Minibinder mutations against a Streptomyces tail terminator

The target is the tail terminator from an unclassified Streptomyces, possibly a single domain of it.

Target sequence: MTAQVAAAITAESGKPVGLGKMPRSDDGVTPVLPPYHILYSIDSTFDGAPFTDENEDAHLVYQVTSVSGPDPEIPQSGGDQTQTEWLADKARIALLGRNPTTGAWLHNITAPGYQCMSRGIDIEPGAVPDPADGIMSYVQRFRFDLTPTT

Starting binder sequence: SNPNDGEEITPAELQQIVADFRRFAKDPNLNQDQRLFTGAFIKYLKKWAKKGLLTHKMFRMKMRMFMHLLRELQ

This is the structural model for those sequences.
Amino acid sequence: MTAQVAAAITAESGKPVGLGKMPRSDDGVTPVLPPYHILYSIDSTFDGAPFTDENEDAHLVYQVTSVSGPDPEIPQSGGDQTQTEWLADKARIALLGRNPTTGAWLHNITAPGYQCMSRGIDIEPGAVPDPADGIMSYVQRFRFDLTPTT
Amino acid sequence: SNPNDGEEITPAELQQIVADFRRFAKDPNLNQDQRLFTGAFIKYLKKWAKKGLLTHKMFRMKMRMFMHLLRELQ
């Protein structure tokens, strides 16, 4: 599921997504400069109706930290609010966007043996203050509510 | 702020900066991710300096960014 979330975000933003750490280049090992996203698996909780069997609903929370930084084409640039908000909007479209004709999620994101019943914002703290280092970040937490397919 | 903030990094200054970063990249306290990132940052700086687009002010800003991101790799 985490890999599908990352792929959806890259499909919308065109930027790499690191899994719990800075993303790597095409060589698989060299960390890259912003702009990018970092995806964290924050929480995984299970519950079920009273007296149900072992197959419980799952509640997953992912954090997407969108990190703006120097535009490769503008050497005097640093992280800015416009780039940061654009990255965050792309992440939101990737995870919460729907096809306006069919109403289906733009990106299918599932776990084996589960179907996703709902998605939403868990909390959106927003921009991290103090861009003094030329890096600006925007934090979003998304919730996915999954139920067993059987 | 430095009195030469608006001046471009000269080729001699760039050579010294690159040498300093290469020495830094050999520090035994850096992990492999930090070493690889330092190499990538050197290439980034050389790209802009060779185009005449890297001033002393911009170098200091990029240095702060580098140190920030280096800490993210610990």

All structures and binding effects here are computed predictions, not experimental measurements.

Step 1. W48F/M61R. Binder Trp48, in helix 2, rests against target Pro72, Glu73 and Pro75; Met61, in helix 3, grazes target Gln76, Ser77 and Asp133. Scored the variant; predicted verdict: beneficial. Phe48 keeps the same partners, while Arg61 hydrogen-bonds to the Gln76 backbone and forms a salt bridge with Asp133. Binder Arg64 also replaces Arg71 in pairing with Asp133. The added polar contacts may help, but neither mutation is isolated. This becomes the running best.

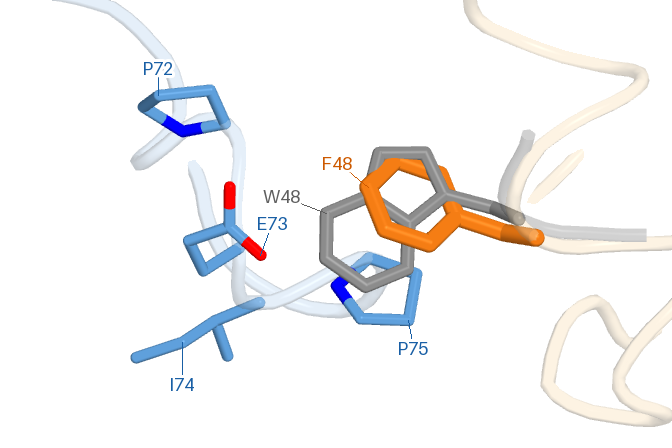
W48F beside target Pro72, Glu73 and Pro75, with the old side chain gray, the new one orange and target residues blue. Only one of the repeated predictions is pictured each time, with dashes for its possible hydrogen bonds; a bond that most other predictions lack is treated as absent in the text.

Step 2. F48R. Binder Phe48 lies against target Pro72, Glu73 and Pro75. Under F48R, predicted affinity moves sharply downward, and the mutation is dropped. No reliable binding mode emerges. Prolines pair well with aromatic faces, which a flexible, charged arginine probably cannot replace.

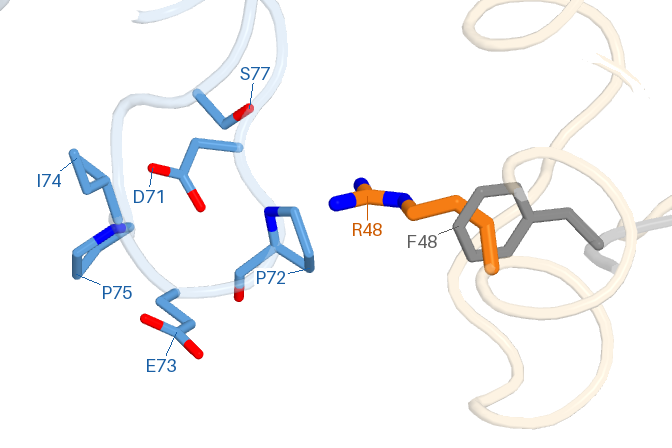
F48R beside target Pro72, Glu73 and Pro75.

Step 3. K47Q/K62W. Binder Lys47 forms a salt bridge with target Glu73; Lys62, in helix 3, hydrogen-bonds to the backbone of target Pro75 and Ser77. Logged the pair. Predicted affinity: roughly maintained. Gln47 has no lasting partner, while binder Trp62 and Phe48 reach target Pro70. New packing may offset the lost polar contacts. The running best stands.

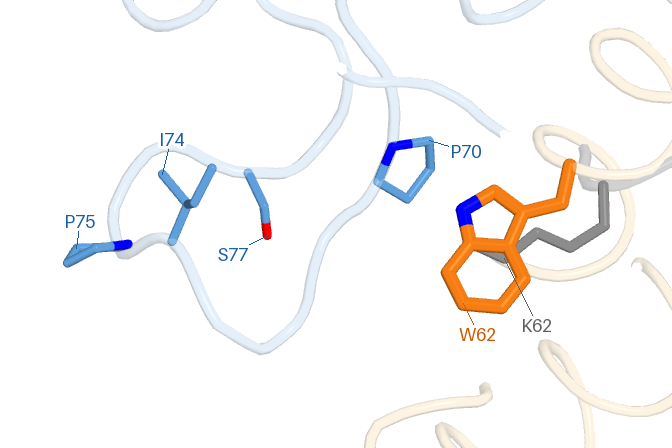
K62W near target Pro70, Pro75 and Ser77.

Step 4. D33M/F37I. In helix 2, binder Asp33 pairs with target Arg24, and Phe37 covers target Met22, Pro31 and Leu33. Scored the variant; predicted verdict: strongly detrimental. The binder cannot be placed with confidence. Losing the charge, the ring or both could be responsible. Neither mutation is kept.

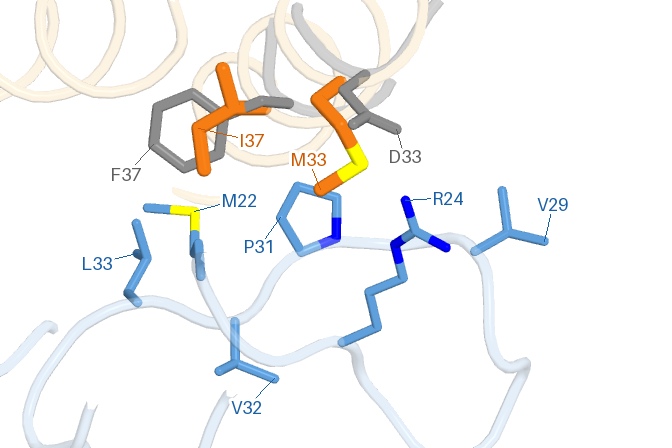
D33M/F37I near target Met22, Arg24, Pro31 and Leu33.

Step 5. L73W. Binder Leu73, near the end of helix 3, sits against target Met22 and Pro31. Under L73W, modelled affinity falls steeply, so leucine stays. The complex has no dependable geometry, possibly because the indole is too bulky here.

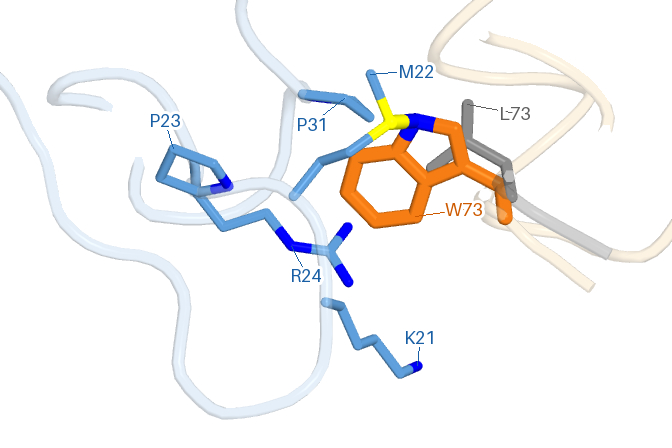
L73W near target Met22 and Pro31.

Step 6. D33R. Binder Asp33 holds the salt bridge to target Arg24. Logged D33R. Predicted affinity: greatly worsened. No convincing bound arrangement appears. The reversal sets two positive charges face to face, probably turning attraction into repulsion. Asp33 stays.

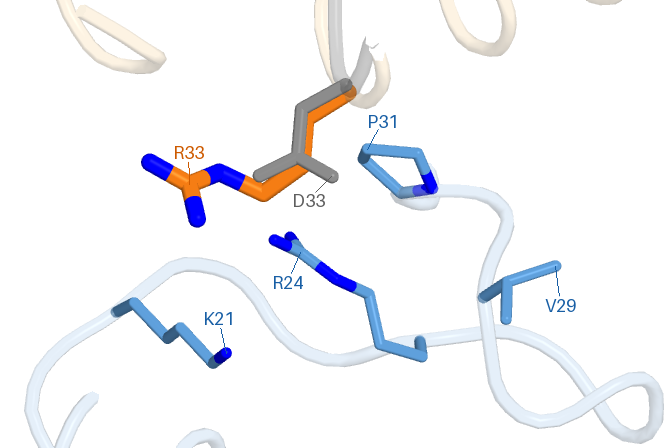
D33R, overlaid on the earlier design's pose, near target Lys21 and Arg24.

Step 7. R61H/L73M. Binder Arg61 engages target Asp133 and the Gln76 backbone; Leu73 contacts target Met22 and Pro31. Scored the variant; predicted verdict: strongly detrimental. Met73 keeps both partners, but the shorter, mostly neutral His61 only brushes target Asp133 and Gly134. The lost salt bridge and hydrogen bond are plausible causes, though methionine may also fit poorly. Both mutations are discarded.

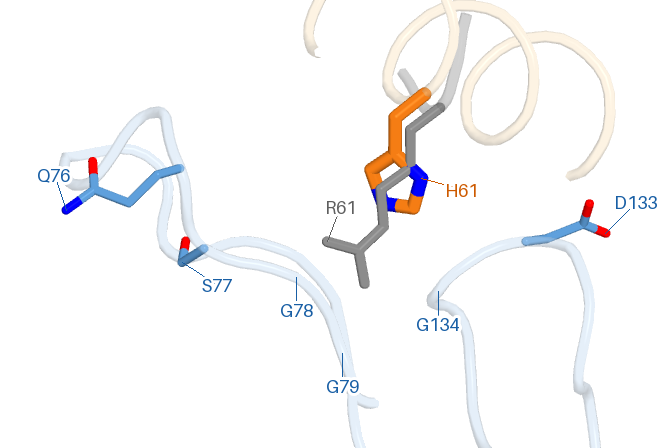
R61H near target Gln76, Asp133 and Gly134.

Step 8. N4D/M58L. Binder Asn4, in the N-terminal loop, has no regular target partner; Met58, in helix 3, touches target Pro75 and Gln76. Under N4D/M58L, predicted affinity moves upward. Asp4 stays free, Leu58 keeps both contacts, and binder Lys47 gains a hydrogen bond to the target Pro72 backbone. The less flexible leucine may seat better, but the two effects cannot be separated. Both join the running best.

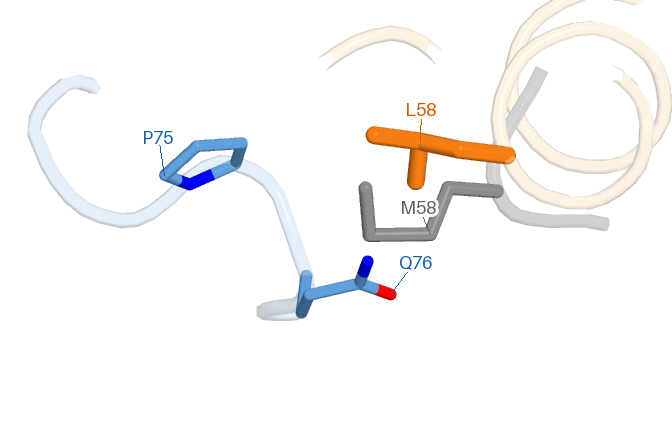
M58L beside target Pro75 and Gln76.

Step 9. Y44A/L53I. Binder Tyr44, in helix 2, leans on target Leu33; Leu53, in the following loop, meets target Pro75. Logged the pair. Predicted affinity: much worsened. The binder's placement becomes uncertain. Removing the tyrosine ring probably leaves a gap, though isoleucine's different branching could also matter. Neither is retained.

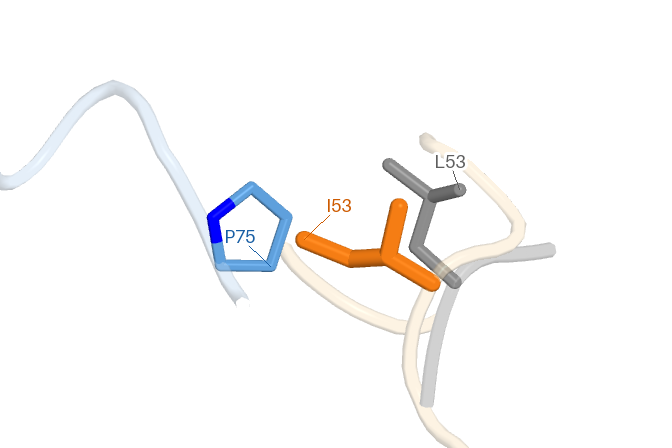
L53I, overlaid on the earlier design's pose, near target Pro75.

Step 10. I9V. Binder Ile9, in the N-terminal loop, makes no persistent target contact. Scored the variant; predicted verdict: inconsequential. Val9 makes none either, so the missing methyl group likely matters little. The running best is unchanged.

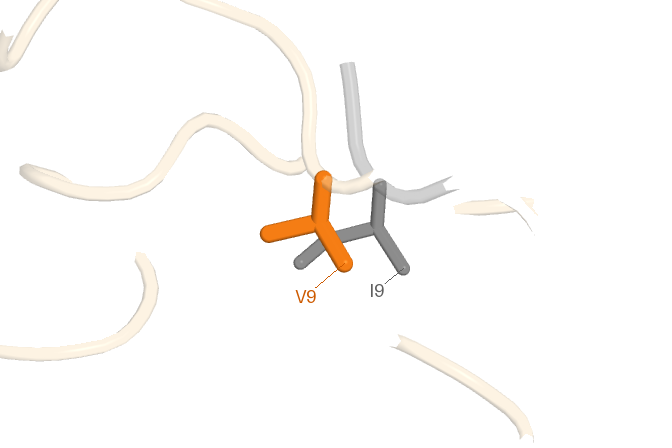
I9V, with no target residue close enough to draw.

Step 11. L73F. Binder Leu73 lies against target Met22 and Pro31. Under L73F, computed affinity drops sharply, and the mutation is set aside. Phe73 keeps both partners, while binder Leu36 shifts from target Thr30 to Pro31 and Asp33 gains a salt bridge to target Lys21. These contacts do not explain the size of the loss; as with tryptophan, a ring may fit poorly.

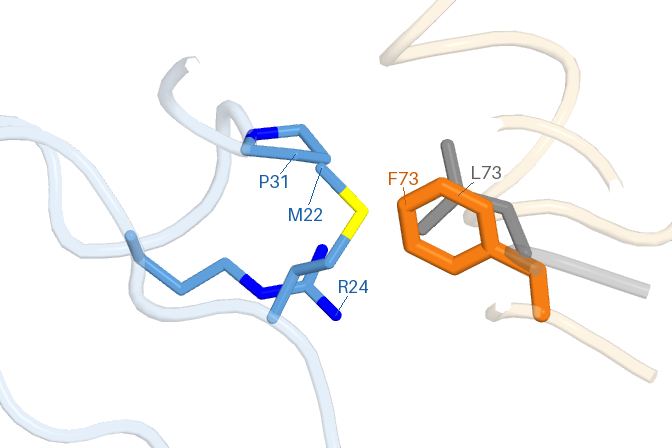
L73F near target Met22, Arg24 and Pro31.

Step 12. K62T. Binder Lys62 hydrogen-bonds to the backbone of target Pro75 and Ser77. Logged K62T. Predicted affinity: improved. Thr62 contacts target Pro70 instead. Binder Tyr44 gains a hydrogen bond to the Pro70 backbone and Phe41 reaches target Leu33, while Phe48 and Leu58 leave target Pro75. Trp62 also reached Pro70, without a net gain alongside K47Q, so that contact alone may not suffice; compact threonine perhaps lets its neighbors settle better. K62T enters the running best.

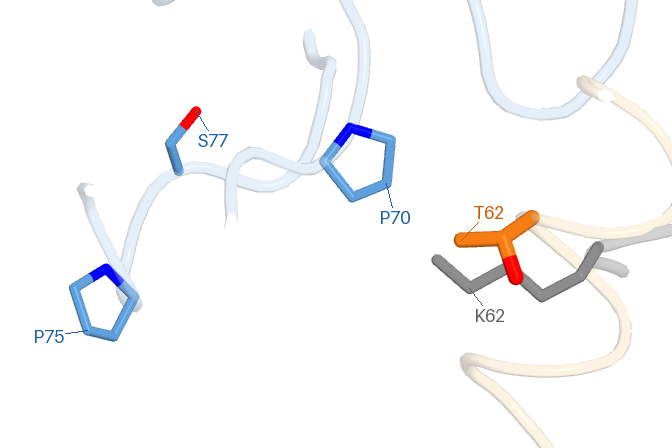
K62T near target Pro70, Pro75 and Ser77.

Step 13. Q32R. Binder Gln32, in helix 2, has no consistent target partner. Scored the variant; predicted verdict: inconsequential. Arg32 finds none either, so its charge presumably goes unused. It is not adopted.

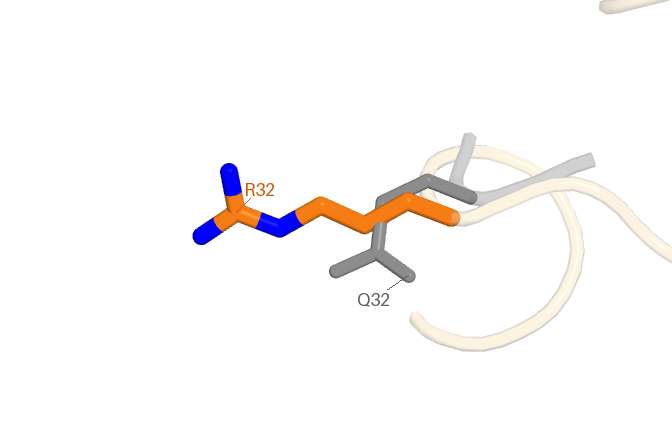
Q32R, with no target residue near enough to show.

Step 14. F37L/L73F. Binder Phe37 and Leu73 share target Met22 and Pro31, and Phe37 also touches target Leu33. Under F37L/L73F, predicted affinity moves far downward. Leu37 loses Met22, Phe73 adds target Arg24, and binder Tyr44 stops packing against target Pro70. Moving the ring between helices apparently does not preserve the fit. The running best stands.

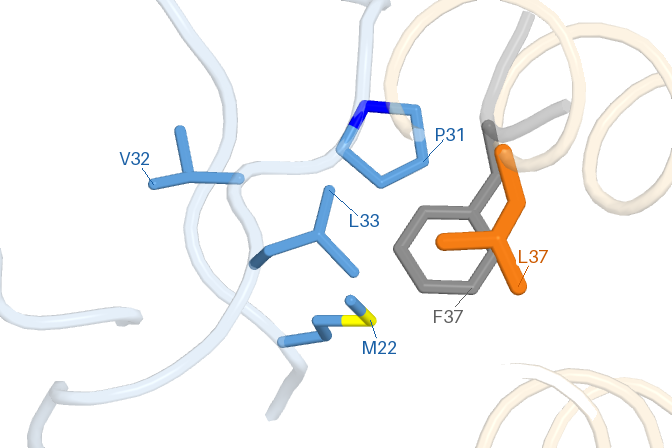
F37L near target Met22, Pro31 and Leu33.

Step 15. K46R/L73F. Binder Lys46, in helix 2, has no stable target contact; Leu73 meets target Met22 and Pro31. Logged the pair. Predicted affinity: greatly worsened. Arg46 stays unengaged and Phe73 keeps both partners, but binder Tyr44 again loses its Pro70 packing. Given step 11, L73F is the likely cause. Neither is kept.

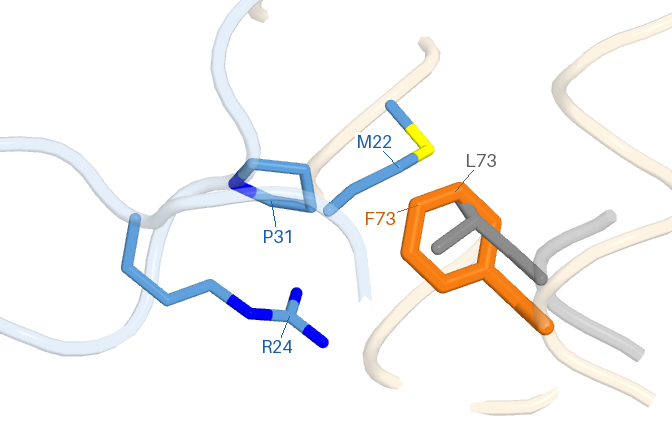
L73F beside target Met22, Arg24 and Pro31.

Step 16. D27S/F37L. Binder Asp27, in a loop, does not regularly touch the target; Phe37 spans target Met22, Pro31 and Leu33. Scored the variant; predicted verdict: detrimental. Ser27 remains unpartnered, and the smaller Leu37 misses Met22, which may account for the loss. The pair is dropped.

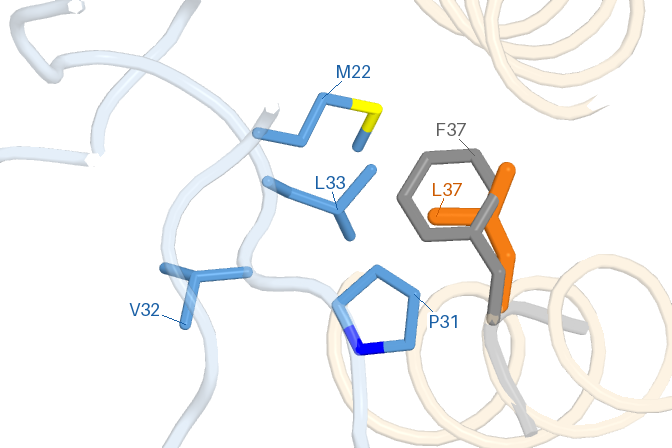
F37L beside target Met22, Pro31 and Leu33.

Step 17. F37L. Binder Phe37 again starts against target Met22, Pro31 and Leu33. Under F37L alone, predicted affinity moves downward. Leu37 loses Met22, and new contacts from binder His68 and Arg71 to target Asp133 do not compensate. This mutation suffices to explain step 16, probably because leucine underfills the patch. Phe37 stays.

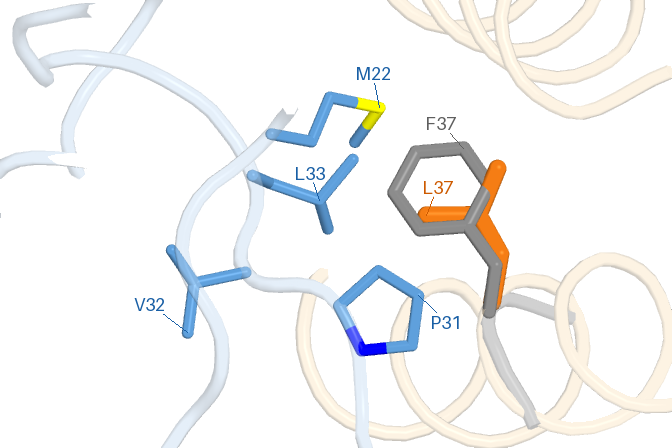
F37L with target Met22, Pro31, Val32 and Leu33.

The overall best comes from step 12 and carries N4D/W48F/M58L/M61R/K62T. It is predicted to bind far better than the starting design, with a confidently modelled interface.

Final binder sequence: SNPDDGEEITPAELQQIVADFRRFAKDPNLNQDQRLFTGAFIKYLKKFAKKGLLTHKLFRRTMRMFMHLLRELQ

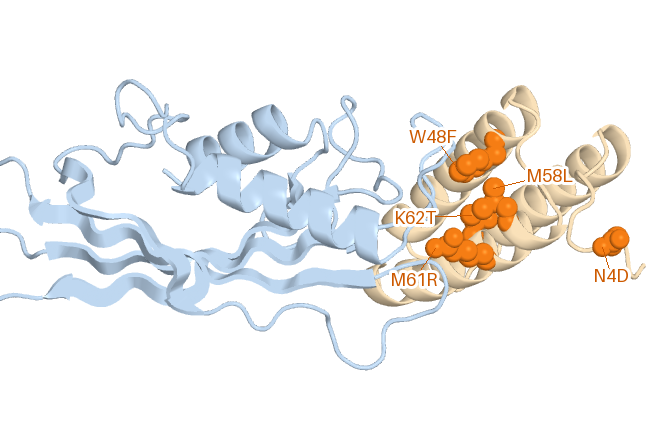
The final complex, with the target pale blue, the binder pale orange and the mutated side chains as orange spheres.

The predictions favor closely fitted hydrophobic side chains against the target's loops. Around target Met22, Pro31 and Leu33, they prefer phenylalanine at binder position 37 and leucine at 73, supported by binder Phe41 and Tyr44. Binder Met65 and Leu69 cover target Pro34 and Ile135, although neither was varied. Along target Pro70 to Pro75, they favor binder aromatics at 44 and 48, leucines at 53 and 58, and a small threonine at 62.

The favored charges complement the target: binder Asp33 faces Arg24, Lys51 faces Glu73, and Arg64 faces Asp133. In the final model, binder Arg61 hydrogen-bonds to the backbone of target Gly78 and Gly79.

The predictions argue against arginine at binder positions 33 and 48, aromatic rings at 73, and shrinking Phe37 to leucine. Y44A and R61H also warrant caution, though each appears only with another mutation. The single mutations away from the interface, at binder positions 9 and 32, make little predicted difference.